# Pairing a minibinder with a streptococcal DprA domain

A tryptophan stood almost at the end of the target's chain, on a strand rich in hydrophobic side chains. That strand was the centre of our site, on the sterile alpha motif domain-containing DNA processing protein A of Streptococcus. Every structure and binding outcome here came from computation, and none was measured.

The target sequence was: MDNFDIYKLKTAGLTNQQVINVLEYAEIREKELSVKDMAVVSECRNPALFIEKYLQLDDDLLRQEFEKFPSFSILEDVYPWDLSEIYNPPVLLFIKVIWIC

The 78-residue starting minibinder was: MSFTINLGKNRLEIEIERENGTIEIALRSPKMKIEIRAFDDDALSLVLAMVYLAGELIGLSPSESRELRRALERAINQ

Computed backbone of the complex, before any changes:
């Protein structure tokens, strides 16, 4: 799974912890997960609603929004600052710095 | 929403927008613009990230960082 996969899961309504549950399971399995597998592993309260939202996502439109900003996720070793000091750390952030001459 | 805050010699322009379940904070100084975005459930973490980035990249004192944090927290809670 990559940062865009995280973006889709959050867009479909999963909390940060629910996304972490999916990511940990995907790491163990070494396989692509079905939306049904993700619903179960996430432990979300309404799996049917999550599945419906996820399947209704328009990947092309989401990709366009996702690609507007560089993203950083909990998957990456180069996260620019230590989030372990805040409760409920985000699984995905978008950061863009523009220098002004 | 937008506003300006003066932190010592730094005049910073802040813009906060919410759209499609996400929140975006833009901070502009004379030397740079920092734009960050997260999902709405990460709004406080987004504030903390902006305070950290501004402190590191612009060079805010601890008191200036606390003032920025308070202003951003008030803005996201409106």
């Amino acid at each position: 799974m990559d940062n865009f996969d995280i973006y889709k899961l959050k867009t479909a309504g999963l909390t940060n912890q629910q996304v972490i549950n999916v990511l940990e399971y995907a790491e163990i399995r070494e396989k692509e997960l079905s939306v049904k597998d993700m619903a179960v592993v996430s432990e979300c309260r309404n799996p049917a609603l999550f599945i419906e939202k996820y399947l209704q996502l328009d990947d092309d439109l989401l990709r366009q929004e996702f690609e507007k900003f560089p993203s950083f996720s909990i998957l990456e070793d180069v996260y620019p600052w230590d989030l372990s000091e805040i409760y409920n750390p985000p699984v995905l952030l978008f950061i863009k710095v523009i220098w002004i001459c | 929403m937008s506003f300006t805050i003066n932190l010592g010699k730094n005049r910073l322009e802040i813009e906060i927008e919410r759209e499609n379940g996400t929140i975006e904070i833009a901070l502009r100084s004379p030397k740079m613009k920092i734009e960050i975005r997260a999902f709405d459930d990460d709004a406080l973490s987004l504030v903390l990230a902006m305070v950290y980035l501004a402190g590191e990249l612009i060079g805010l004192s601890p008191s200036e960082s606390r003032e920025l944090r308070r202003a951003l927290e008030r803005a996201i809670n409106q």

The binder's fourth strand made backbone hydrogen bonds to the target's Phe94, Lys96, Ile98 and Ile100. Its first helix lay alongside, and the loop between the two reached the target's Lys10 and Asn16. In each round, a script made replacements in the best binder so far, which I'll call the incumbent.

## The first helix and the fourth strand

Round one changed the binder's Ala49 to Met, in the first helix, where alanine had only grazed the target's Trp81. Under this replacement, predicted binding was better, and the variant became the incumbent. Methionine packed against Trp81, Leu93 and Ile95 of the target, so its long, flexible side chain probably filled hydrophobic space that alanine had left empty.

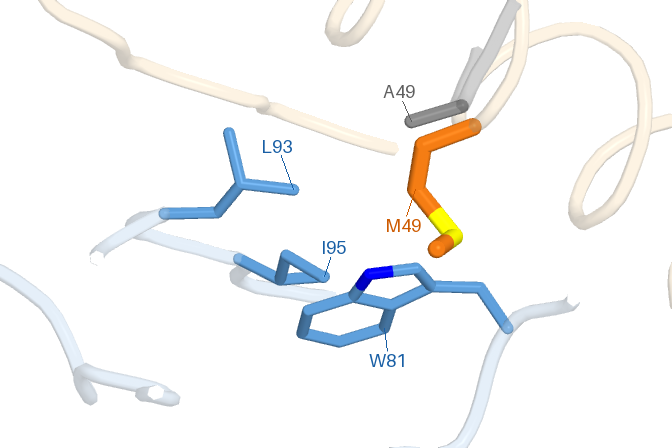
Ala49 to Met beside the target's Trp81, Leu93 and Ile95, with the old side chain gray, the new one orange and target residues blue. Each close-up shows one of several predicted models, with close polar atoms joined by dashes; the text goes by what most predictions agree on, which may be fewer bonds.

Round two paired Arg28 to Lys, in the third strand, with Phe39 to Arg, in the fourth. Arg28 had rested on the target's Ile100, and Phe39 on its Tyr7, Lys10 and Thr11. Grafting these onto the incumbent greatly loosened its predicted grip. Lys28 still reached Ile100, but Arg39 kept only Lys10. Trading a ring for a positive charge beside a lysine was a plausible cause, though the replacements were not tested apart.

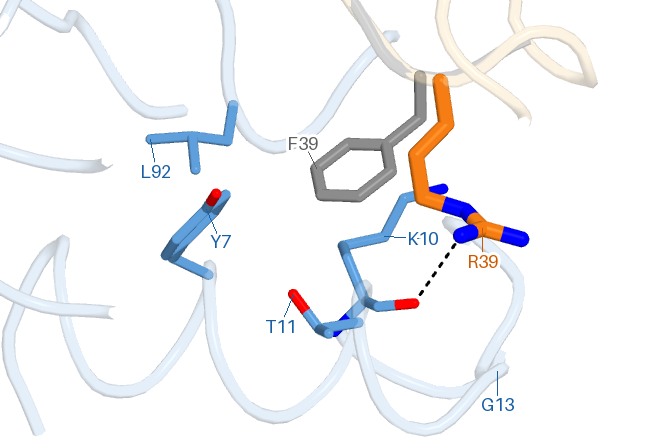
Phe39 to Arg near the target's Tyr7, Lys10 and Thr11.

Round three changed the same Phe39 to Trp, along with Arg69 to Gly in the second helix, where arginine had formed a salt bridge with the target's Glu85. With this pair, the modelled hold loosened. Trp39 touched the target's Tyr7 and Lys10 but missed Thr11, Gly69 made no lasting contact, and the binder's Asp41 lost its salt bridge to Lys10. Either the larger ring or a helix-weakening glycine could have been responsible.

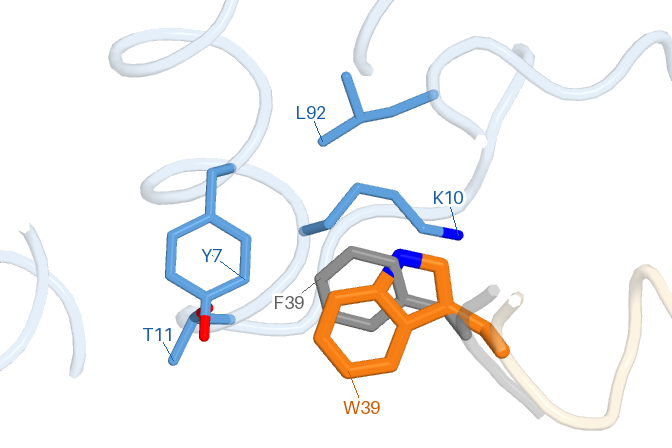
Phe39 to Trp near the target's Tyr7, Lys10 and Thr11.

Round four took Arg37 to Lys, in the fourth strand. Arginine had packed on the target's Phe94 and hydrogen-bonded to it, backbone to backbone. The computed comparison came out about flat for binding, so arginine stayed. Lysine kept both interactions and also touched the target's Phe69, suggesting that either long, positive side chain could serve.

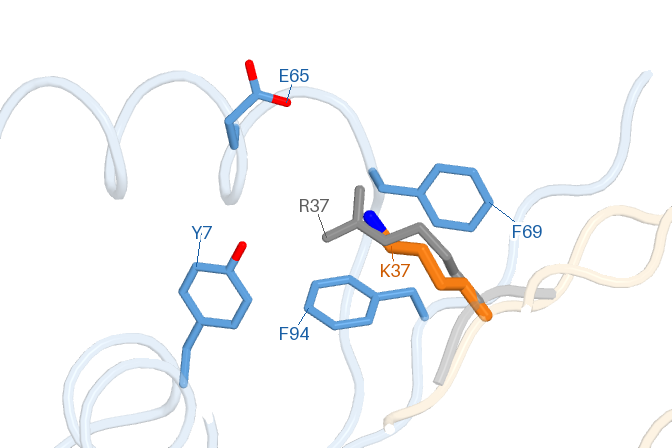
Arg37 to Lys beside the target's Phe69 and Phe94.

Round five combined Pro30 to Arg, in a loop that skimmed the target's Ile100, with Ser45 to Gly, in the first helix against its Pro90. Think of this pair as a predicted upgrade to binding; both were carried forward. Arg30 hardly touched Ile100, and Gly45 just brushed the target's Leu83, Ile86 and Pro90. Meanwhile, the binder's Met49 gained the target's Phe72, and its Tyr52 gained Pro80. Removing the serine side chain may have let the helix settle, but neither replacement could be credited alone.

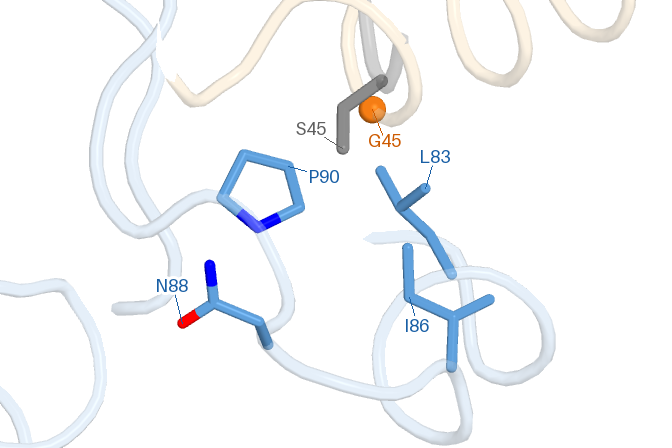
Ser45 to Gly near the target's Leu83, Ile86 and Pro90.

## The hydrophobic face and the adjoining loop

Round six changed Ile36 to Trp, at a strand position packed against the target's Ile95. Under this replacement, predicted binding was far worse. Tryptophan still touched Ile95, and the binder's Arg37 gained a salt bridge to the target's Glu65, but Met49 lost its own contact with Ile95. The bulky ring probably crowded a space shared by strand and helix.

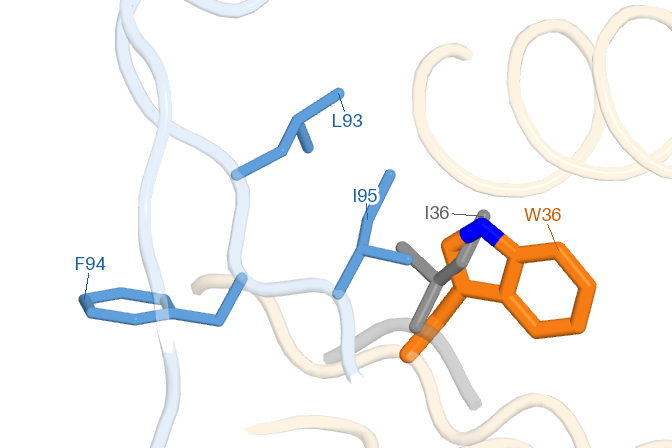
Ile36 to Trp beside the target's Leu93, Phe94 and Ile95.

Round seven changed Met49 to Ile. By then, methionine was touching the target's Phe72, Pro80, Leu83, Leu93 and Ile95. Grafting isoleucine onto the incumbent weakened its predicted grip. Of those partners only Leu83 remained, and the binder's Leu48 and Tyr52 lost packing too. Being hydrophobic was apparently not enough: isoleucine, shorter and branched near the backbone, seemed to lack the reach.

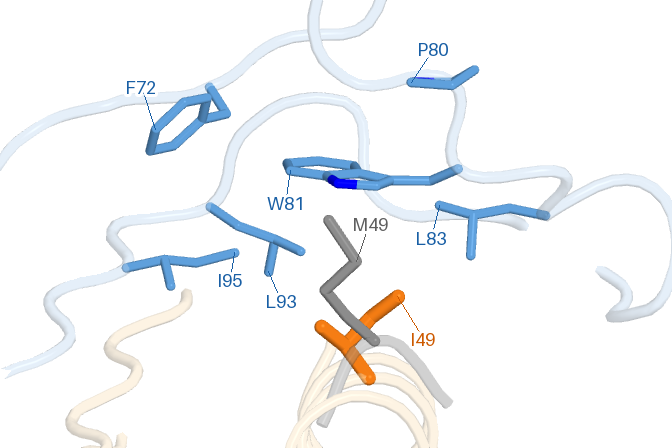
Met49 to Ile among the target's Phe72, Pro80, Leu83, Leu93 and Ile95.

Round eight took Ile34 to Gly, where the binder's strand lay on the target's Val97. With glycine, the modelled hold loosened sharply. Position 34 scarcely met the target, and the binder's Arg28, Met32 and Leu53 came away from Ile100, Trp99 and Ile95 respectively. Glycine likely left a cavity and made the strand too flexible.

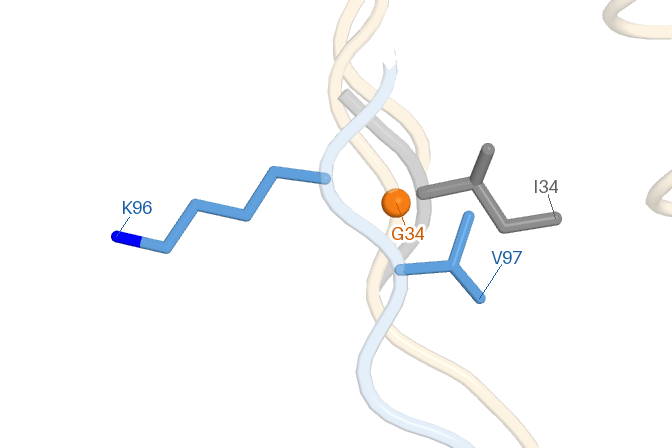
Ile34 to Gly beside the target's Lys96 and Val97.

Round nine changed Asp42 to Gln, in the loop before the first helix. Aspartate had made a salt bridge to the target's Lys10, a hydrogen bond to its Asn16 and contact with its Pro90. The computed outcome was negative for binding. Glutamine touched Asn16 and Pro90 and hydrogen-bonded to the target's backbone at Val91 and Leu92. Those new bonds apparently did not repay the loss of aspartate's charge and short polar reach.

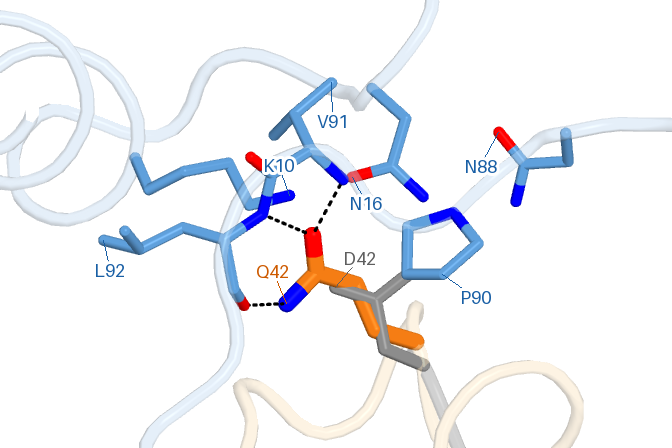
Asp42 to Gln near the target's Lys10, Asn16, Pro90, Val91 and Leu92.

Round ten changed Gly45 to Ile, where the helix passed lightly over the target's Leu83, Ile86 and Pro90. This amounted to a large downgrade in predicted binding. Isoleucine packed on Leu83 and Pro90, but the binder's Phe39, Asp42 and Leu48 lost contacts with Thr11, Lys10 and Leu83 respectively. The added side chain probably acted as a wedge.

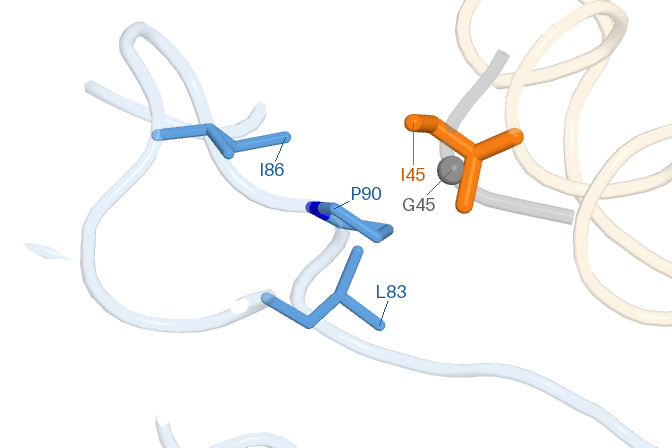
Gly45 to Ile beside the target's Leu83, Ile86 and Pro90.

## Along the paired strands

Round eleven took Arg37 to Trp. In this incumbent, arginine lay on the target's Phe69 and made its backbone hydrogen bond to Phe94. Under tryptophan, binding was predicted to be much worse. The bond survived, and the ring packed on Phe94 instead of Phe69. That small shift hardly explained the drop, though lysine's earlier showing suggested that flexibility or positive charge mattered.

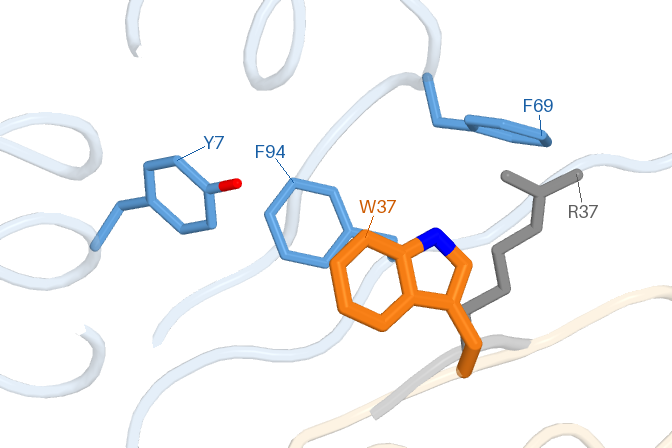
Arg37 to Trp near the target's Tyr7, Phe69 and Phe94.

Round twelve combined Met32 to Ala, on the strand against the target's Trp99, with Arg37 to Glu, against its Phe69. Grafting both onto the incumbent cost much of its predicted grip. Ala32 still touched Trp99, Glu37 kept only the backbone bond, and the binder's Ile34 left Val97. Alanine offered less surface, and the target's nearby Glu65 may have repelled glutamate, but the two effects could not be separated.

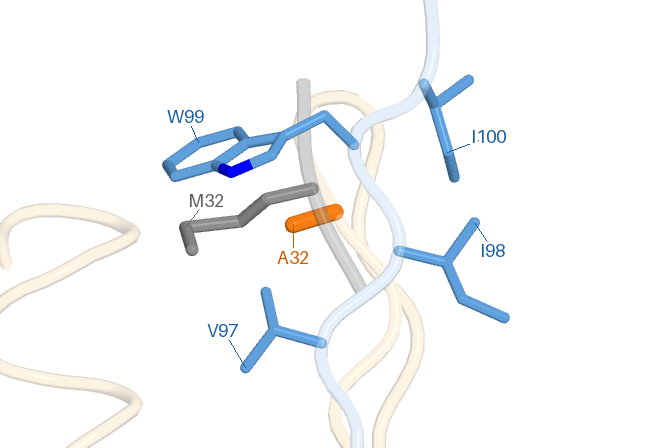
Met32 to Ala near the target's Val97, Ile98, Trp99 and Ile100.

Round thirteen paired Ile34 to Glu with Asp41 to Glu. The strand's isoleucine had covered the target's Val97, and the loop's aspartate had formed a salt bridge with its Lys10. With these, the predicted hold became far looser, and no reliable bound arrangement emerged from which to read contacts. I suspected the charge placed against hydrophobic Val97, although lengthening the loop's acid might also have contributed.

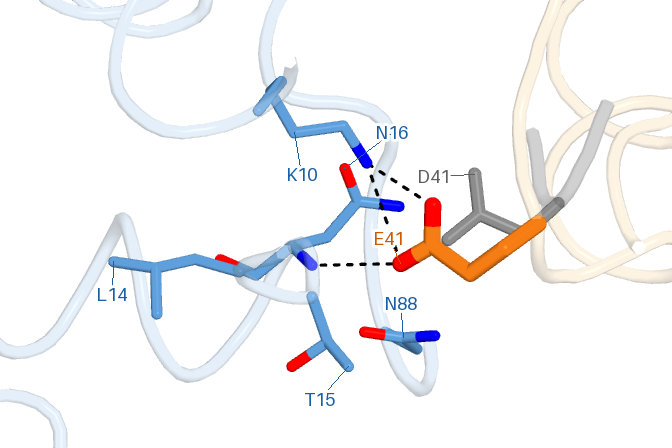
Asp41 to Glu near the target's Lys10, Asn16 and Asn88.

Round fourteen stepped off the strand for Asp42 to Ser and Gly45 to His. Aspartate had engaged the target's Lys10, Asn16 and Pro90, while glycine had only skimmed the surface around Pro90. The computed outcome was strongly negative for binding. Ser42 kept just the Asn16 hydrogen bond. His45 packed on the target's Ile86, Pro89 and Pro90 and bonded to its Asn88 backbone, while contacts shifted along the binder's helix. That resembled the isoleucine wedge, though serine may have shared the blame.

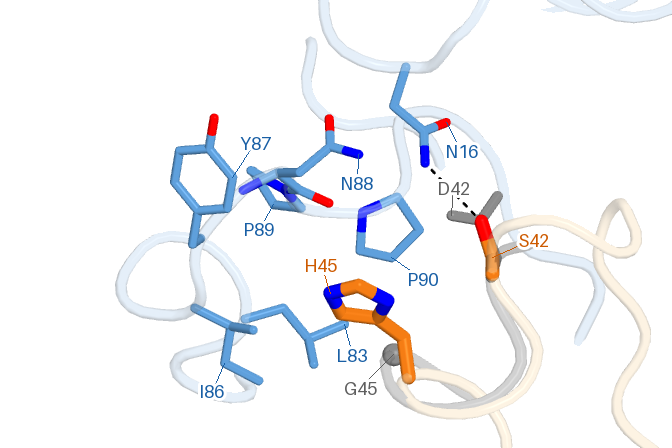
Gly45 to His and Asp42 to Ser near the target's Asn16, Ile86, Asn88, Pro89 and Pro90.

Round fifteen changed Ile34 to Tyr, again opposite the target's Val97. Think of this as a downgrade to predicted binding, though milder than glycine's. Tyrosine kept the Val97 contact, and the binder's Ile36 picked up Leu93. The contacts gave no clear explanation; perhaps a compact, branched side chain simply fitted the strand better.

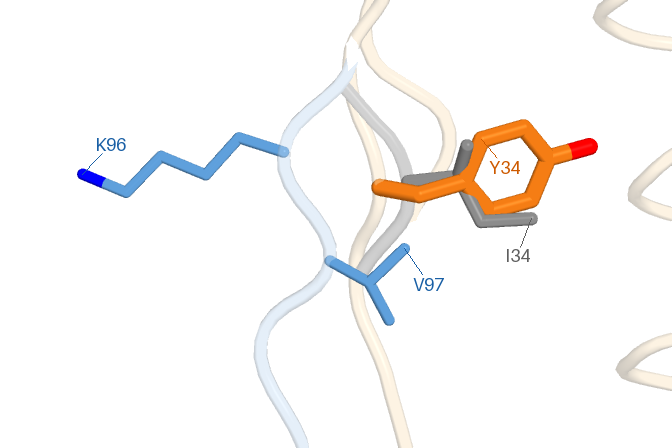
Ile34 to Tyr beside the target's Lys96 and Val97.

Round sixteen took Ala38 to Lys, at a strand position in faint contact with the target's Leu93. Under this replacement, modelled binding was far worse. Lysine packed on Leu93, but the binder's Phe39 lost Thr11, and its Asp42 lost both Lys10 and Asn16. A long, charged side chain in this tight hydrophobic spot probably displaced the adjoining loop.

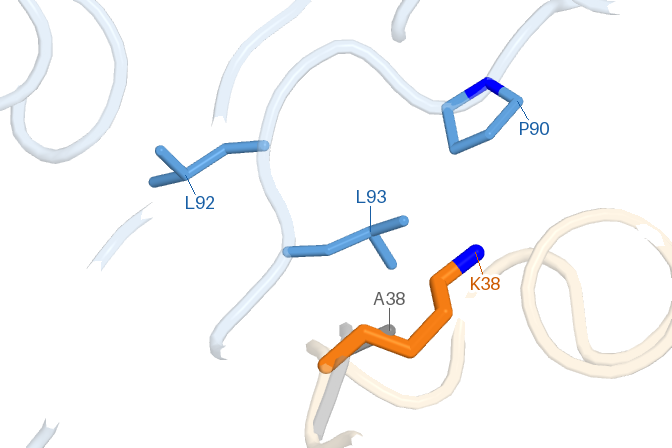
Ala38 to Lys near the target's Pro90, Leu92 and Leu93.

## The edges of the interface

Round seventeen changed Phe39 to Tyr, where the ring had lain on the target's Tyr7, Lys10 and Thr11. Grafting tyrosine onto the incumbent improved its predicted grip, and the replacement was kept. Yet Tyr39 packed only on Lys10, and the binder's Asp41 and Asp42 both lost their salt bridges to that lysine. The contacts did not explain the gain, although a hydroxyl may have suited this polar edge.

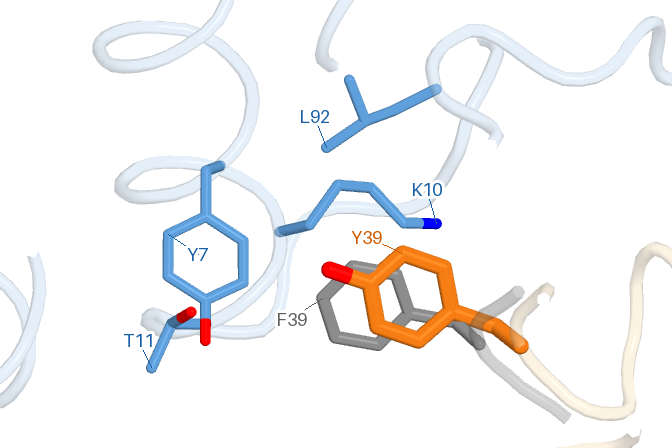
Phe39 to Tyr near the target's Tyr7, Lys10 and Thr11.

Round eighteen combined Leu48 to Val and Tyr52 to Glu, both in the first helix. Leucine had touched the target's Leu83 and Ile86, and tyrosine its Pro80. With this pair, the predicted hold was essentially unchanged, and the incumbent stayed. Val48 kept only Leu83, while Glu52 still met Pro80 but sat near the target's like-charged Asp82. These positions seemed forgiving, unless the two effects cancelled.

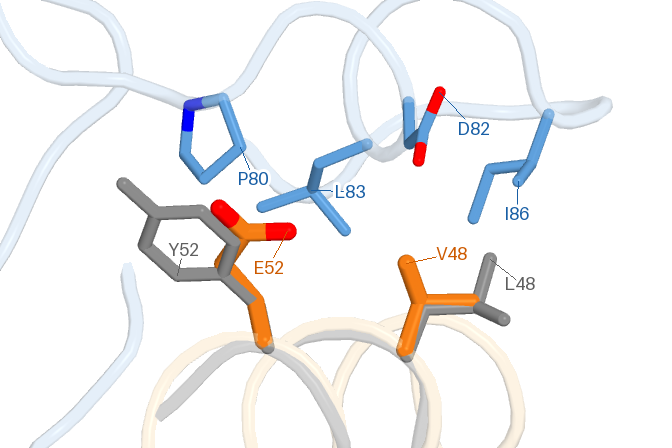
Leu48 to Val and Tyr52 to Glu near the target's Pro80, Asp82, Leu83 and Ile86.

## What the target asked of a binder

The best design overall came from round seventeen and carried Pro30 to Arg, Phe39 to Tyr, Ser45 to Gly and Ala49 to Met. It was predicted to bind far better than the starting design, with a confidently modelled interface.

Its sequence was: MSFTINLGKNRLEIEIERENGTIEIALRSRKMKIEIRAYDDDALGLVLMMVYLAGELIGLSPSESRELRRALERAINQ

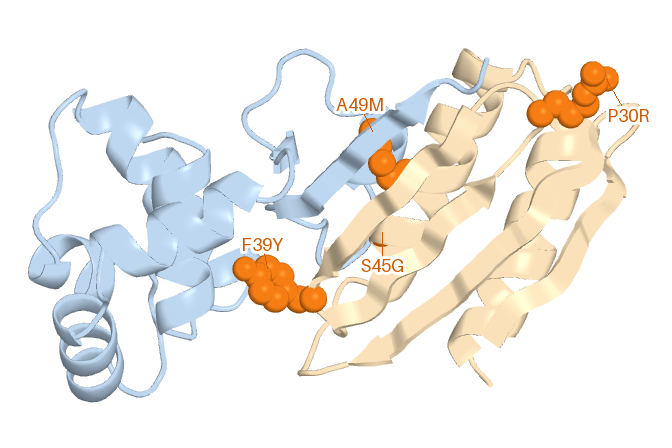
The final complex, with the target pale blue, the binder pale orange and the side chains that differ from the start as orange spheres.

The predictions favored a binder strand paired with the target from Phe94 to Ile100, with Met32 on the target's Trp99 and compact isoleucines at 34 and 36 covering its Val97 and Ile95. Beside these, they favored a long, flexible methionine at 49, reaching into the target's patch of Phe72, Pro80, Leu83, Leu93 and Ile95. They also preferred little or no side chain at binder positions 38 and 45.

Around that core, the predictions favored arginine or lysine at 37, tyrosine at 39 against the target's Lys10, and aspartate at 42 facing its Asn16. Salt bridges to Lys10 appeared dispensable, and positions 48 and 52 tolerated joint replacement. The things to avoid were glycine or tyrosine at 34, probably charge there too, tryptophan at 36 or 37, a shorter side chain at 49, and bulk at 38 or 45, where new contacts came at the expense of their neighbours.